The target is a bacterial peptidase.

Target sequence: MNPMLVSRFRRILALLESAETLEDMNLPGLCLHQLKGNRRGTWAVKVSGNWHVTFRLKEGDIIDVDYEDYH

Starting nanobody binder, numbered sequentially: QVQLAETGGGLVQPGGARTLSCAASESLSRFYSMGWYRQAPGKPRELVAEINFLGETDYGDSLKGRFTISRDNAANTVNLQMNNLAPEDTALYYCNARDLRIRSNKSYWGQGTQVTVSS

Modelled complex:
């Protein structure tokens, strides 16, 4: 994995662990958004290119953190 | 203590239109999501429309593009414009709001407003 991508990925994970509100995730370049349709309730931030970190909110926690290629 | 108050329900003729309004007791900036759900007797509650704090919207599959959700931050309300109403739209319509704070995991509901579509 590209060293710059590893660094960005680690910063995103740290943000997920420290965030108090969803607005804390709404930073320039992260392109925070909610998925639609059958994935409604899943949120995404951009890592690089088409790659995103996805996650959900349940019972006071961030869950189902995953790393996805958008095509 | 968040309170949500729905208004705008009532009796409407088929093909008619109606606007529902949900007033929040606190600033809309407190919520990451607000929306409308409906429940007809003997059926599960279903999503009608949702708008999140980024302005993104989502709608229930059965609405055929007839409904539009909007947010009015100055009035502290979330509105649902319903067009071309049919008897199957008869239901109790609920306003919902979800707390912006991740770890609160709180969801707030109004008492509901009845929309009845009769021929």
């Amino acid at each position: 994995m590209n060293p710059m991508l590893v660094s960005r990925f680690r910063r995103i994970l740290a943000l997920l662990e420290s965030a108090e509100t969803l607005e804390d995730m709404n930073l320039p370049g992260l392109c925070l958004h909610q998925l639609k349709g059958n994935r409604r309730g899943t949120w995404a931030v951009k890592v690089s290119g088409n790659w995103h970190v996805t996650f959900r909110l349940k019972e006071g926690d961030i869950i189902d953190v995953d790393y996805e290629d958008y095509h | 203590q968040v309170q949500l108050a729905e208004t705008g329900g009532g009796l409407v003729q088929p093909g008619g239109a109606r606007t529902l309004s949900c007033a929040a007791s606190e600033s809309l900036s407190r919520f990451y999501s607000m929306g409308w759900y409906r429940q007809a007797p003997g059926k599960p509650r279903e999503l009608v429309a949702e708008i999140n704090f980024l302005g993104e919207t989502d709608y229930g599959d059965s609405l055929k593009g007839r409904f539009t959700i909007s947010r009015d931050n100055a009035a502290n309300t979330v509105n649902l414009q319903m067009n071309n109403l049919a008897p199957e739209d008869t239901a109790l319509y609920y306003c919902n709001a979800r707390d912006l704070r991740i770890r609160s995991n709180k969801s707030y509901w109004g008492q509901g407003t009845q929309v009845t579509v009769s021929s």

All structures and outcomes below are computed predictions, plausible but not verified by measurement.

## Mutant 1: F53→Y/R103→Y

Engineered into the starting binder, our first baseline, F53→Y/R103→Y is predicted to loosen binding. The replacements add a hydroxyl in CDR2 and remove a positive charge in CDR3. Neither design can be placed reliably on the target, so contacts cannot explain the decline. The baseline changes only when a mutant improves on it.

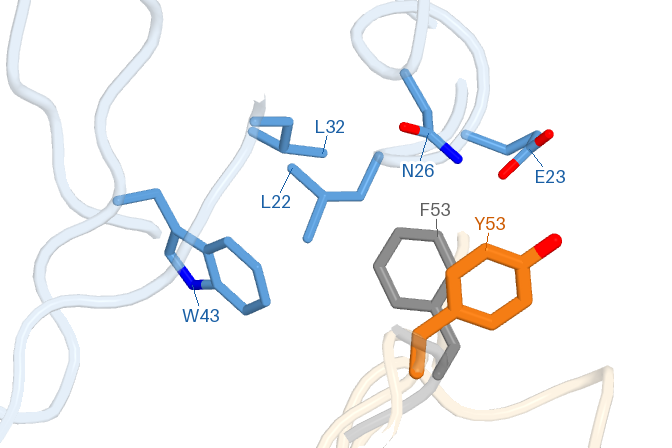
F53→Y near target L22, E23, N26, L32 and W43, with the old side chain gray, the new one orange and target residues blue. Only one of the repeated predictions is pictured each time, with dashes for its possible hydrogen bonds; the description keeps to bonds found in a majority of the models.

## Mutant 2: D58→F

The takeaway for D58→F is that predicted binding improves greatly. The binder now takes up a defined position, with this CDR2 phenylalanine against target Q34, K36 and R40. These polar residues have hydrocarbon stems, which probably offer the ring a good resting surface. This mutant becomes the baseline.

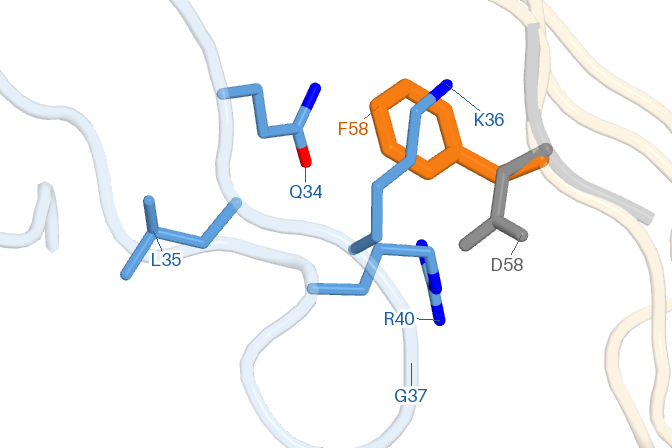
D58→F beside target Q34, K36 and R40.

## Mutant 3: R103→D

For the R103→D mutant, binding is expected to deteriorate sharply. The arginine only grazes target L16, E17, A19, E20, G60 and I62, yet with aspartate the binder has no reliable placement. Repulsion from the target's acidic E17 and E20 may contribute.

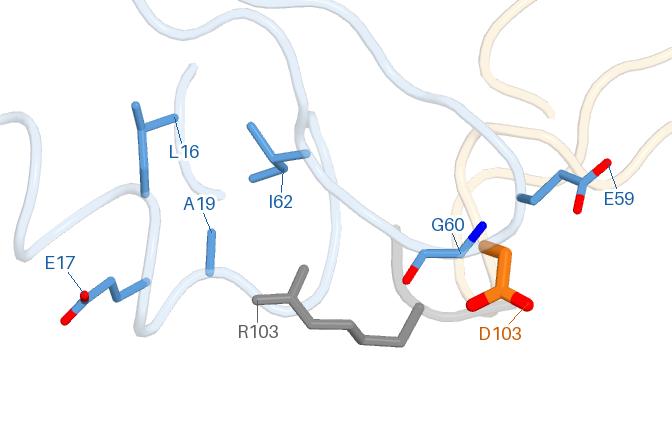
R103→D, laid onto the baseline pose, near target L16, E17 and A19.

## Mutant 4: N105→G

Introduced into the baseline, N105→G tightens modelled binding. The CDR3 asparagine rests on target L57 and E59, whereas glycine merely brushes target E59 and G60. Glycine's flexibility may let the loop settle better, since binder R103 now hydrogen-bonds to the target backbone. G105 is carried forward.

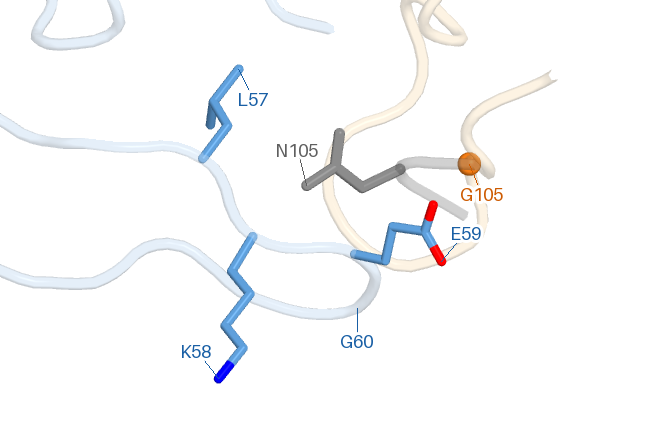
N105→G beside target L57, E59 and G60.

## Mutant 5: I102→L

The result for I102→L is that predicted binding deteriorates severely. In CDR3, isoleucine nestles among target A19, E20, T21, L22, L57 and I62, and its backbone hydrogen-bonds to that of E20. With leucine, no dependable complex emerges. The two are isomers, so branching appears to matter, at least in this baseline.

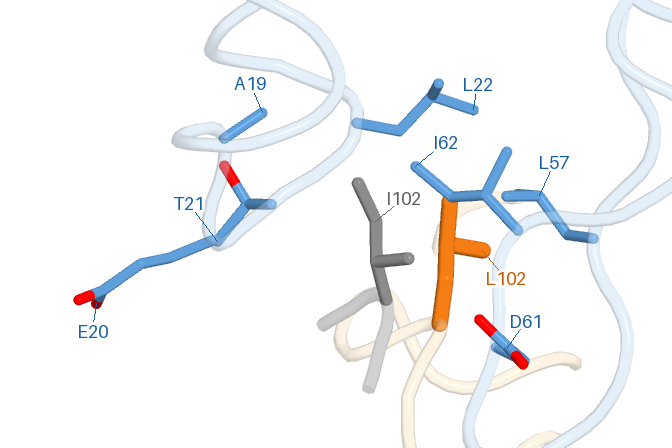
I102→L, laid onto the baseline pose, among target A19, L22, L57 and I62.

## Mutant 6: I102→Y

For the I102→Y mutant, computed binding falls steeply. Isoleucine's close fit gives way to an uncertain binding position. Tyrosine's rigid, hydroxyl-tipped ring is probably too bulky for the site lined by target A19, L57 and I62.

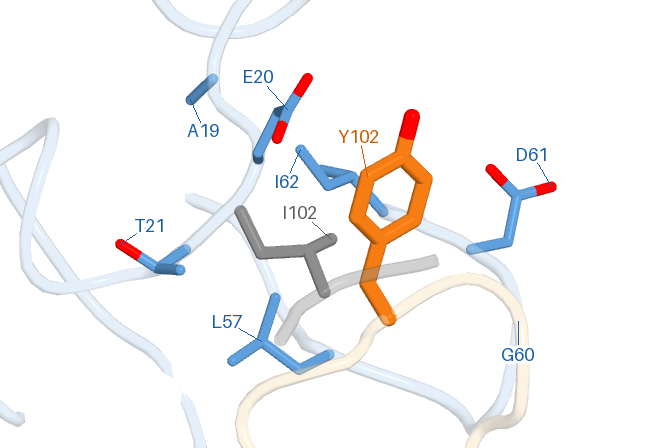
I102→Y, laid onto the baseline pose, among target A19, L57 and I62.

## Mutant 7: I102→R

Built into the baseline, I102→R is predicted to loosen binding greatly. Again the binder loses its defined position. Although target E20 is nearby, the side chain's surroundings are largely hydrophobic, and burying a charge there is likely costly.

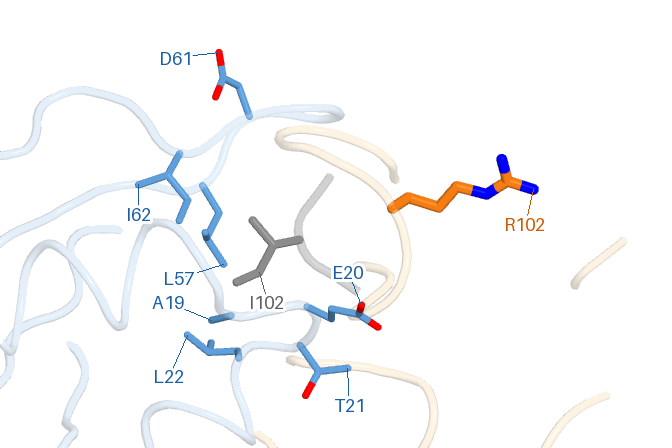
I102→R, laid onto the baseline pose, near target E20, L57 and I62.

## Mutant 8: F58→N

The takeaway for F58→N is much weaker predicted binding. Phenylalanine covers target Q34, K36 and R40, while the asparagine mutant has no convincing placement. A small amide presumably cannot replace the ring's broad surface.

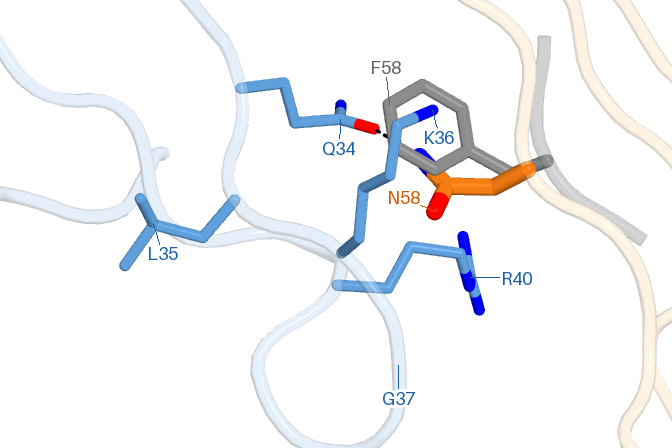
F58→N near target Q34, K36 and R40.

## Mutant 9: R103→P

For the R103→P mutant, binding is expected to worsen greatly. Arginine hydrogen-bonds to the backbone of target L16, E17 and A19, and with proline the complex becomes uncertain. Proline restricts the loop and, like aspartate, cannot donate these side-chain bonds, which suggests a shared cause for both losses.

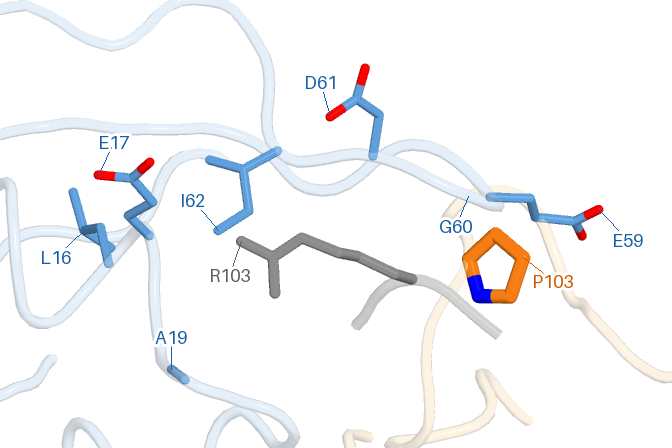
R103→P, laid onto the baseline pose, near target L16, E17 and A19.

## Mutant 10: E56→W

Engineered into the baseline, E56→W loosens modelled binding drastically. Both CDR2 residues lie against target H33, but tryptophan gives up the hydrogen bond to the target's Q34 backbone. Binder T57 also loses its backbone bond to target K36, while binder N52 gains a bond to Q34. The bulky ring seems to disturb a polar network that glutamate suits.

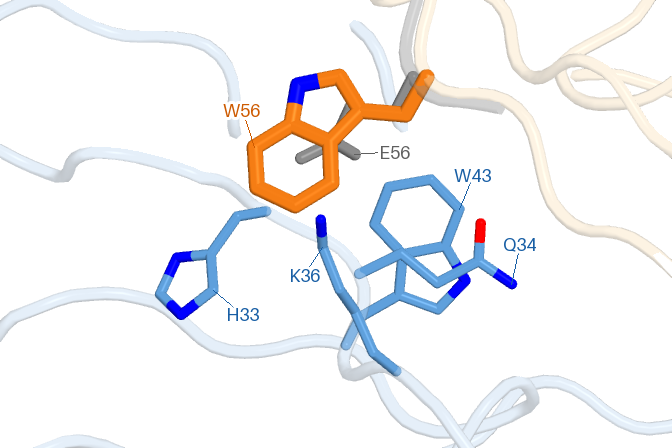
E56→W beside target H33, Q34 and K36.

## Mutant 11: F58→W

The result for F58→W is that predicted binding deteriorates. Tryptophan still meets target Q34, K36 and R40 and adds a hydrogen bond to the target's L35 backbone, but the bond from binder T57 to K36 disappears. The larger ring may shift the neighboring backbone, so an added bond need not bring a net gain.

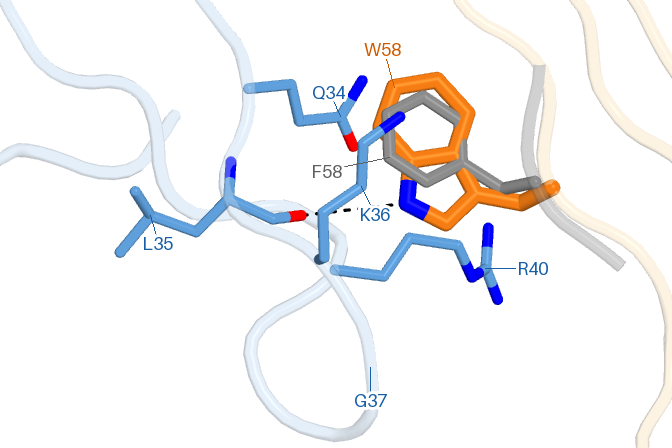
F58→W beside target Q34, L35, K36 and R40.

## Mutant 12: L100→M

For the L100→M mutant, computed binding improves. This CDR3 position keeps its contacts with target T21 and E23 and its backbone bond to target L22, and now also packs against L22. Binder F53 gains contact with target N26. Flexible methionine apparently fits well enough to offset losing the bond from binder T57 to target K36. M100 joins the baseline.

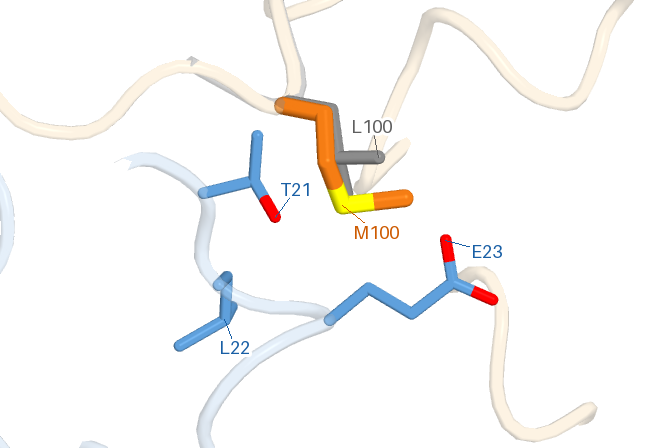
L100→M beside target T21, L22 and E23.

## Mutant 13: N52→Y

Introduced into the baseline, N52→Y is predicted to loosen binding severely. The CDR2 asparagine sits against target W43, whereas tyrosine leaves the binder without a settled position. There is probably no room for a second large ring.

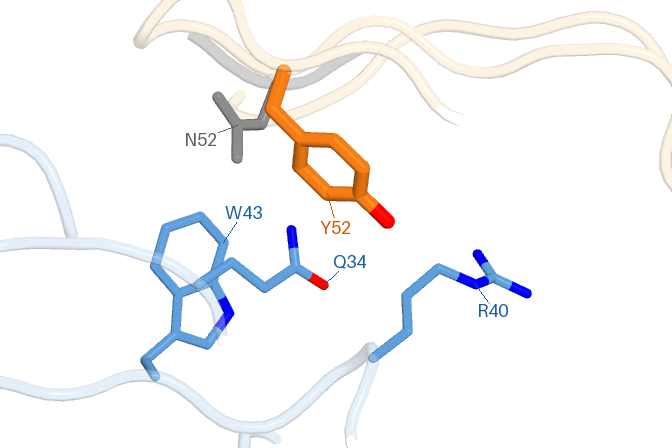
N52→Y near target Q34, R40 and W43.

## Mutant 14: R98→E/I102→L

The takeaway for R98→E/I102→L is that predicted binding improves. Position 98, in CDR3, makes no lasting target contact before or after. Leucine keeps isoleucine's contacts, including the backbone bond to target E20, except that with target L22.

The contacts do not explain the gain. I102→L alone is very unfavorable in mutant 5, so its effect seems to depend on context, perhaps on E98, M100 or both. R98→E is never tested alone and cannot take sole credit. Both replacements enter the baseline.

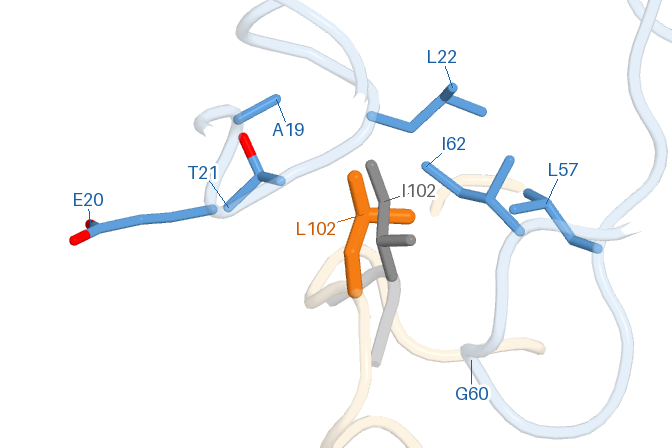
I102→L among target A19, E20, L22, L57 and I62.

## Mutant 15: F58→I

For the F58→I mutant, binding is expected to deteriorate sharply. Isoleucine touches target Q34 and R40 but no longer reaches K36. Hydrophobicity alone seems insufficient, and the branched chain may fit poorly where a flat ring lies well.

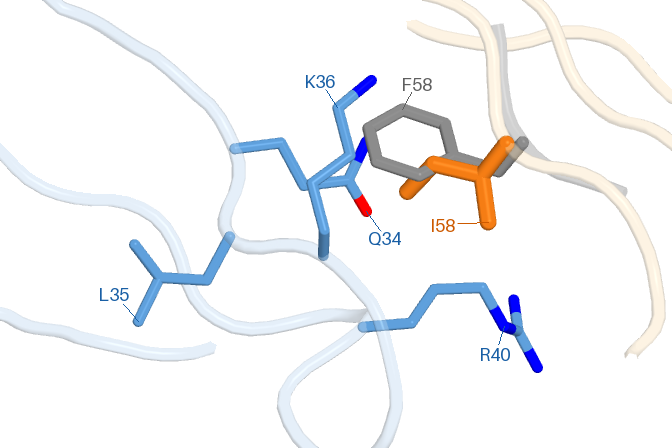
F58→I near target Q34, K36 and R40.

## Mutant 16: E50→Y/L54→F

Built into the baseline's CDR2, E50→Y/L54→F greatly loosens modelled binding. Tyrosine keeps a hydrogen bond to target Q34 and leans on it, but forfeits the salt bridge to target R40. Phenylalanine extends position 54's contact from target L32 to N26 and W43 as well.

Elsewhere, binder Y37 loses its bond to target R40, and binder E56 leaves target H33 and Q34. New links from binder N52 to target Q34 and from binder D61 to target R40 evidently do not compensate. The disrupted polar network is a plausible cause, though neither replacement is isolated.

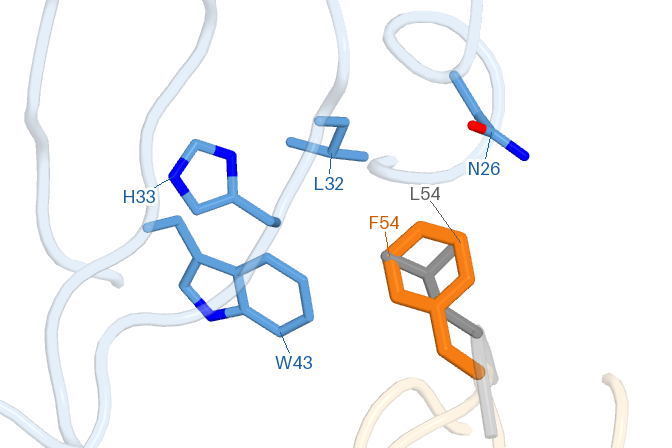
L54→F beside target N26, L32 and W43.

## Mutant 17: F58→D

The result for F58→D is weaker predicted binding. Aspartate stays against target R40 and hydrogen-bonds to the target's G37 backbone, but loses the ring's contacts with Q34 and K36. Binder E50 gains packing with target R40, and binder N52 bonds to target Q34. These new interactions may cushion the loss.

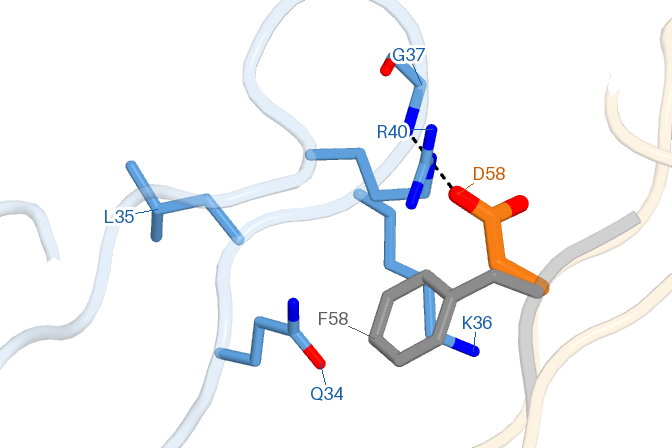
F58→D near target Q34, K36, G37 and R40.

## Mutant 18: F58→D/M100→S

For the F58→D/M100→S mutant, computed binding drops steeply. Aspartate contacts only target R40. Serine keeps the contact with target T21 and the backbone bond to L22, but trades packing against L22 and E23 for a hydrogen bond to E23. Since F58→D alone costs less, M100→S appears to add to the damage.

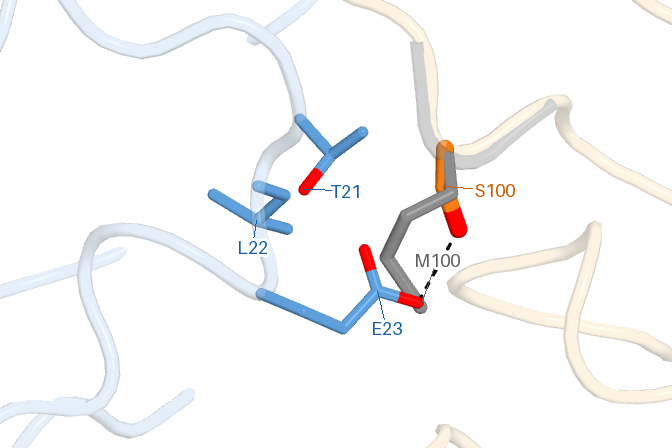
M100→S beside target T21, L22 and E23.

## Mutant 19: M100→G/L102→I

Engineered into the baseline, M100→G/L102→I is predicted to loosen binding. Both backbone bonds, to target L22 and E20, survive. However, glycine loses all of methionine's packing, and isoleucine lacks leucine's contact with target L57. Reduced packing is a likely cause, but the two contributions cannot be separated.

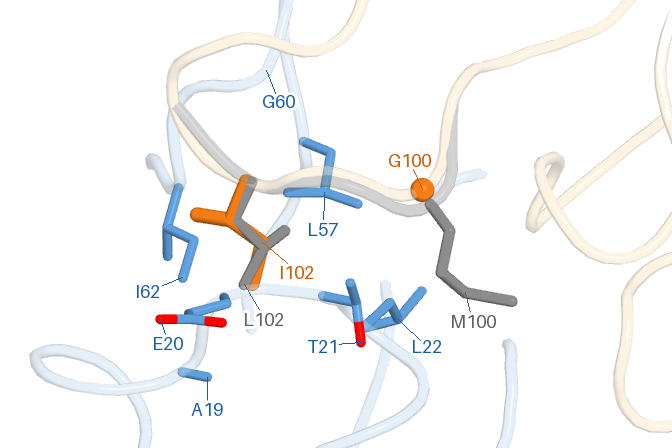
M100→G/L102→I near target E20, T21, L22 and L57.

## What the target wants

The best design is mutant 14, which carries D58→F/R98→E/L100→M/I102→L/N105→G and is predicted to bind far better than the starting nanobody.

Final sequence: QVQLAETGGGLVQPGGARTLSCAASESLSRFYSMGWYRQAPGKPRELVAEINFLGETFYGDSLKGRFTISRDNAANTVNLQMNNLAPEDTALYYCNAEDMRLRSGKSYWGQGTQVTVSS

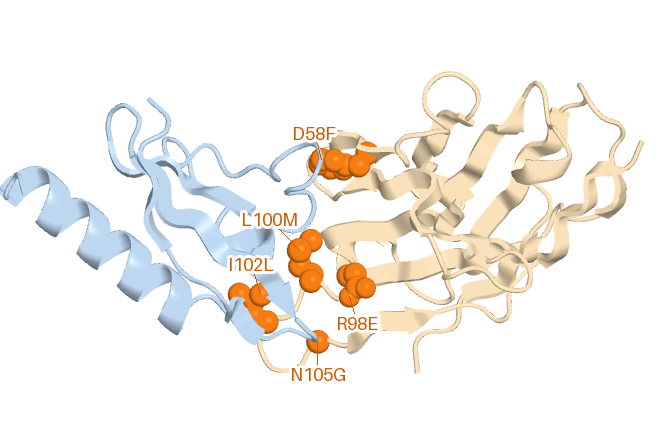
The final complex, with the target pale blue, the binder pale orange and side chains that differ from the start as orange spheres.

In the binder's CDR2, the predictions favor phenylalanine at 58, lying across target Q34, K36 and R40, over larger, branched or polar alternatives. They favor keeping the nearby polar network, in which binder E50 and Y37 hold target R40 while binder E50 and E56 bond to target Q34. A compact N52 suits target W43, and binder Y32, F53 and L54 cover the hydrophobic surface that includes it.

In CDR3, they favor methionine at 100 and an aliphatic residue at 102 (leucine when accompanied by E98 and M100), with both positions bonded backbone to backbone with the target. Arginine at 103 supplies hydrogen-bond donors, and glycine is preferred to asparagine at 105.

The predictions argue against bulky rings at binder positions 52, 56 and 102, arginine at 102, aspartate or proline at 103 and, on evidence from paired replacements only, small residues at 100 or rings at both 50 and 54.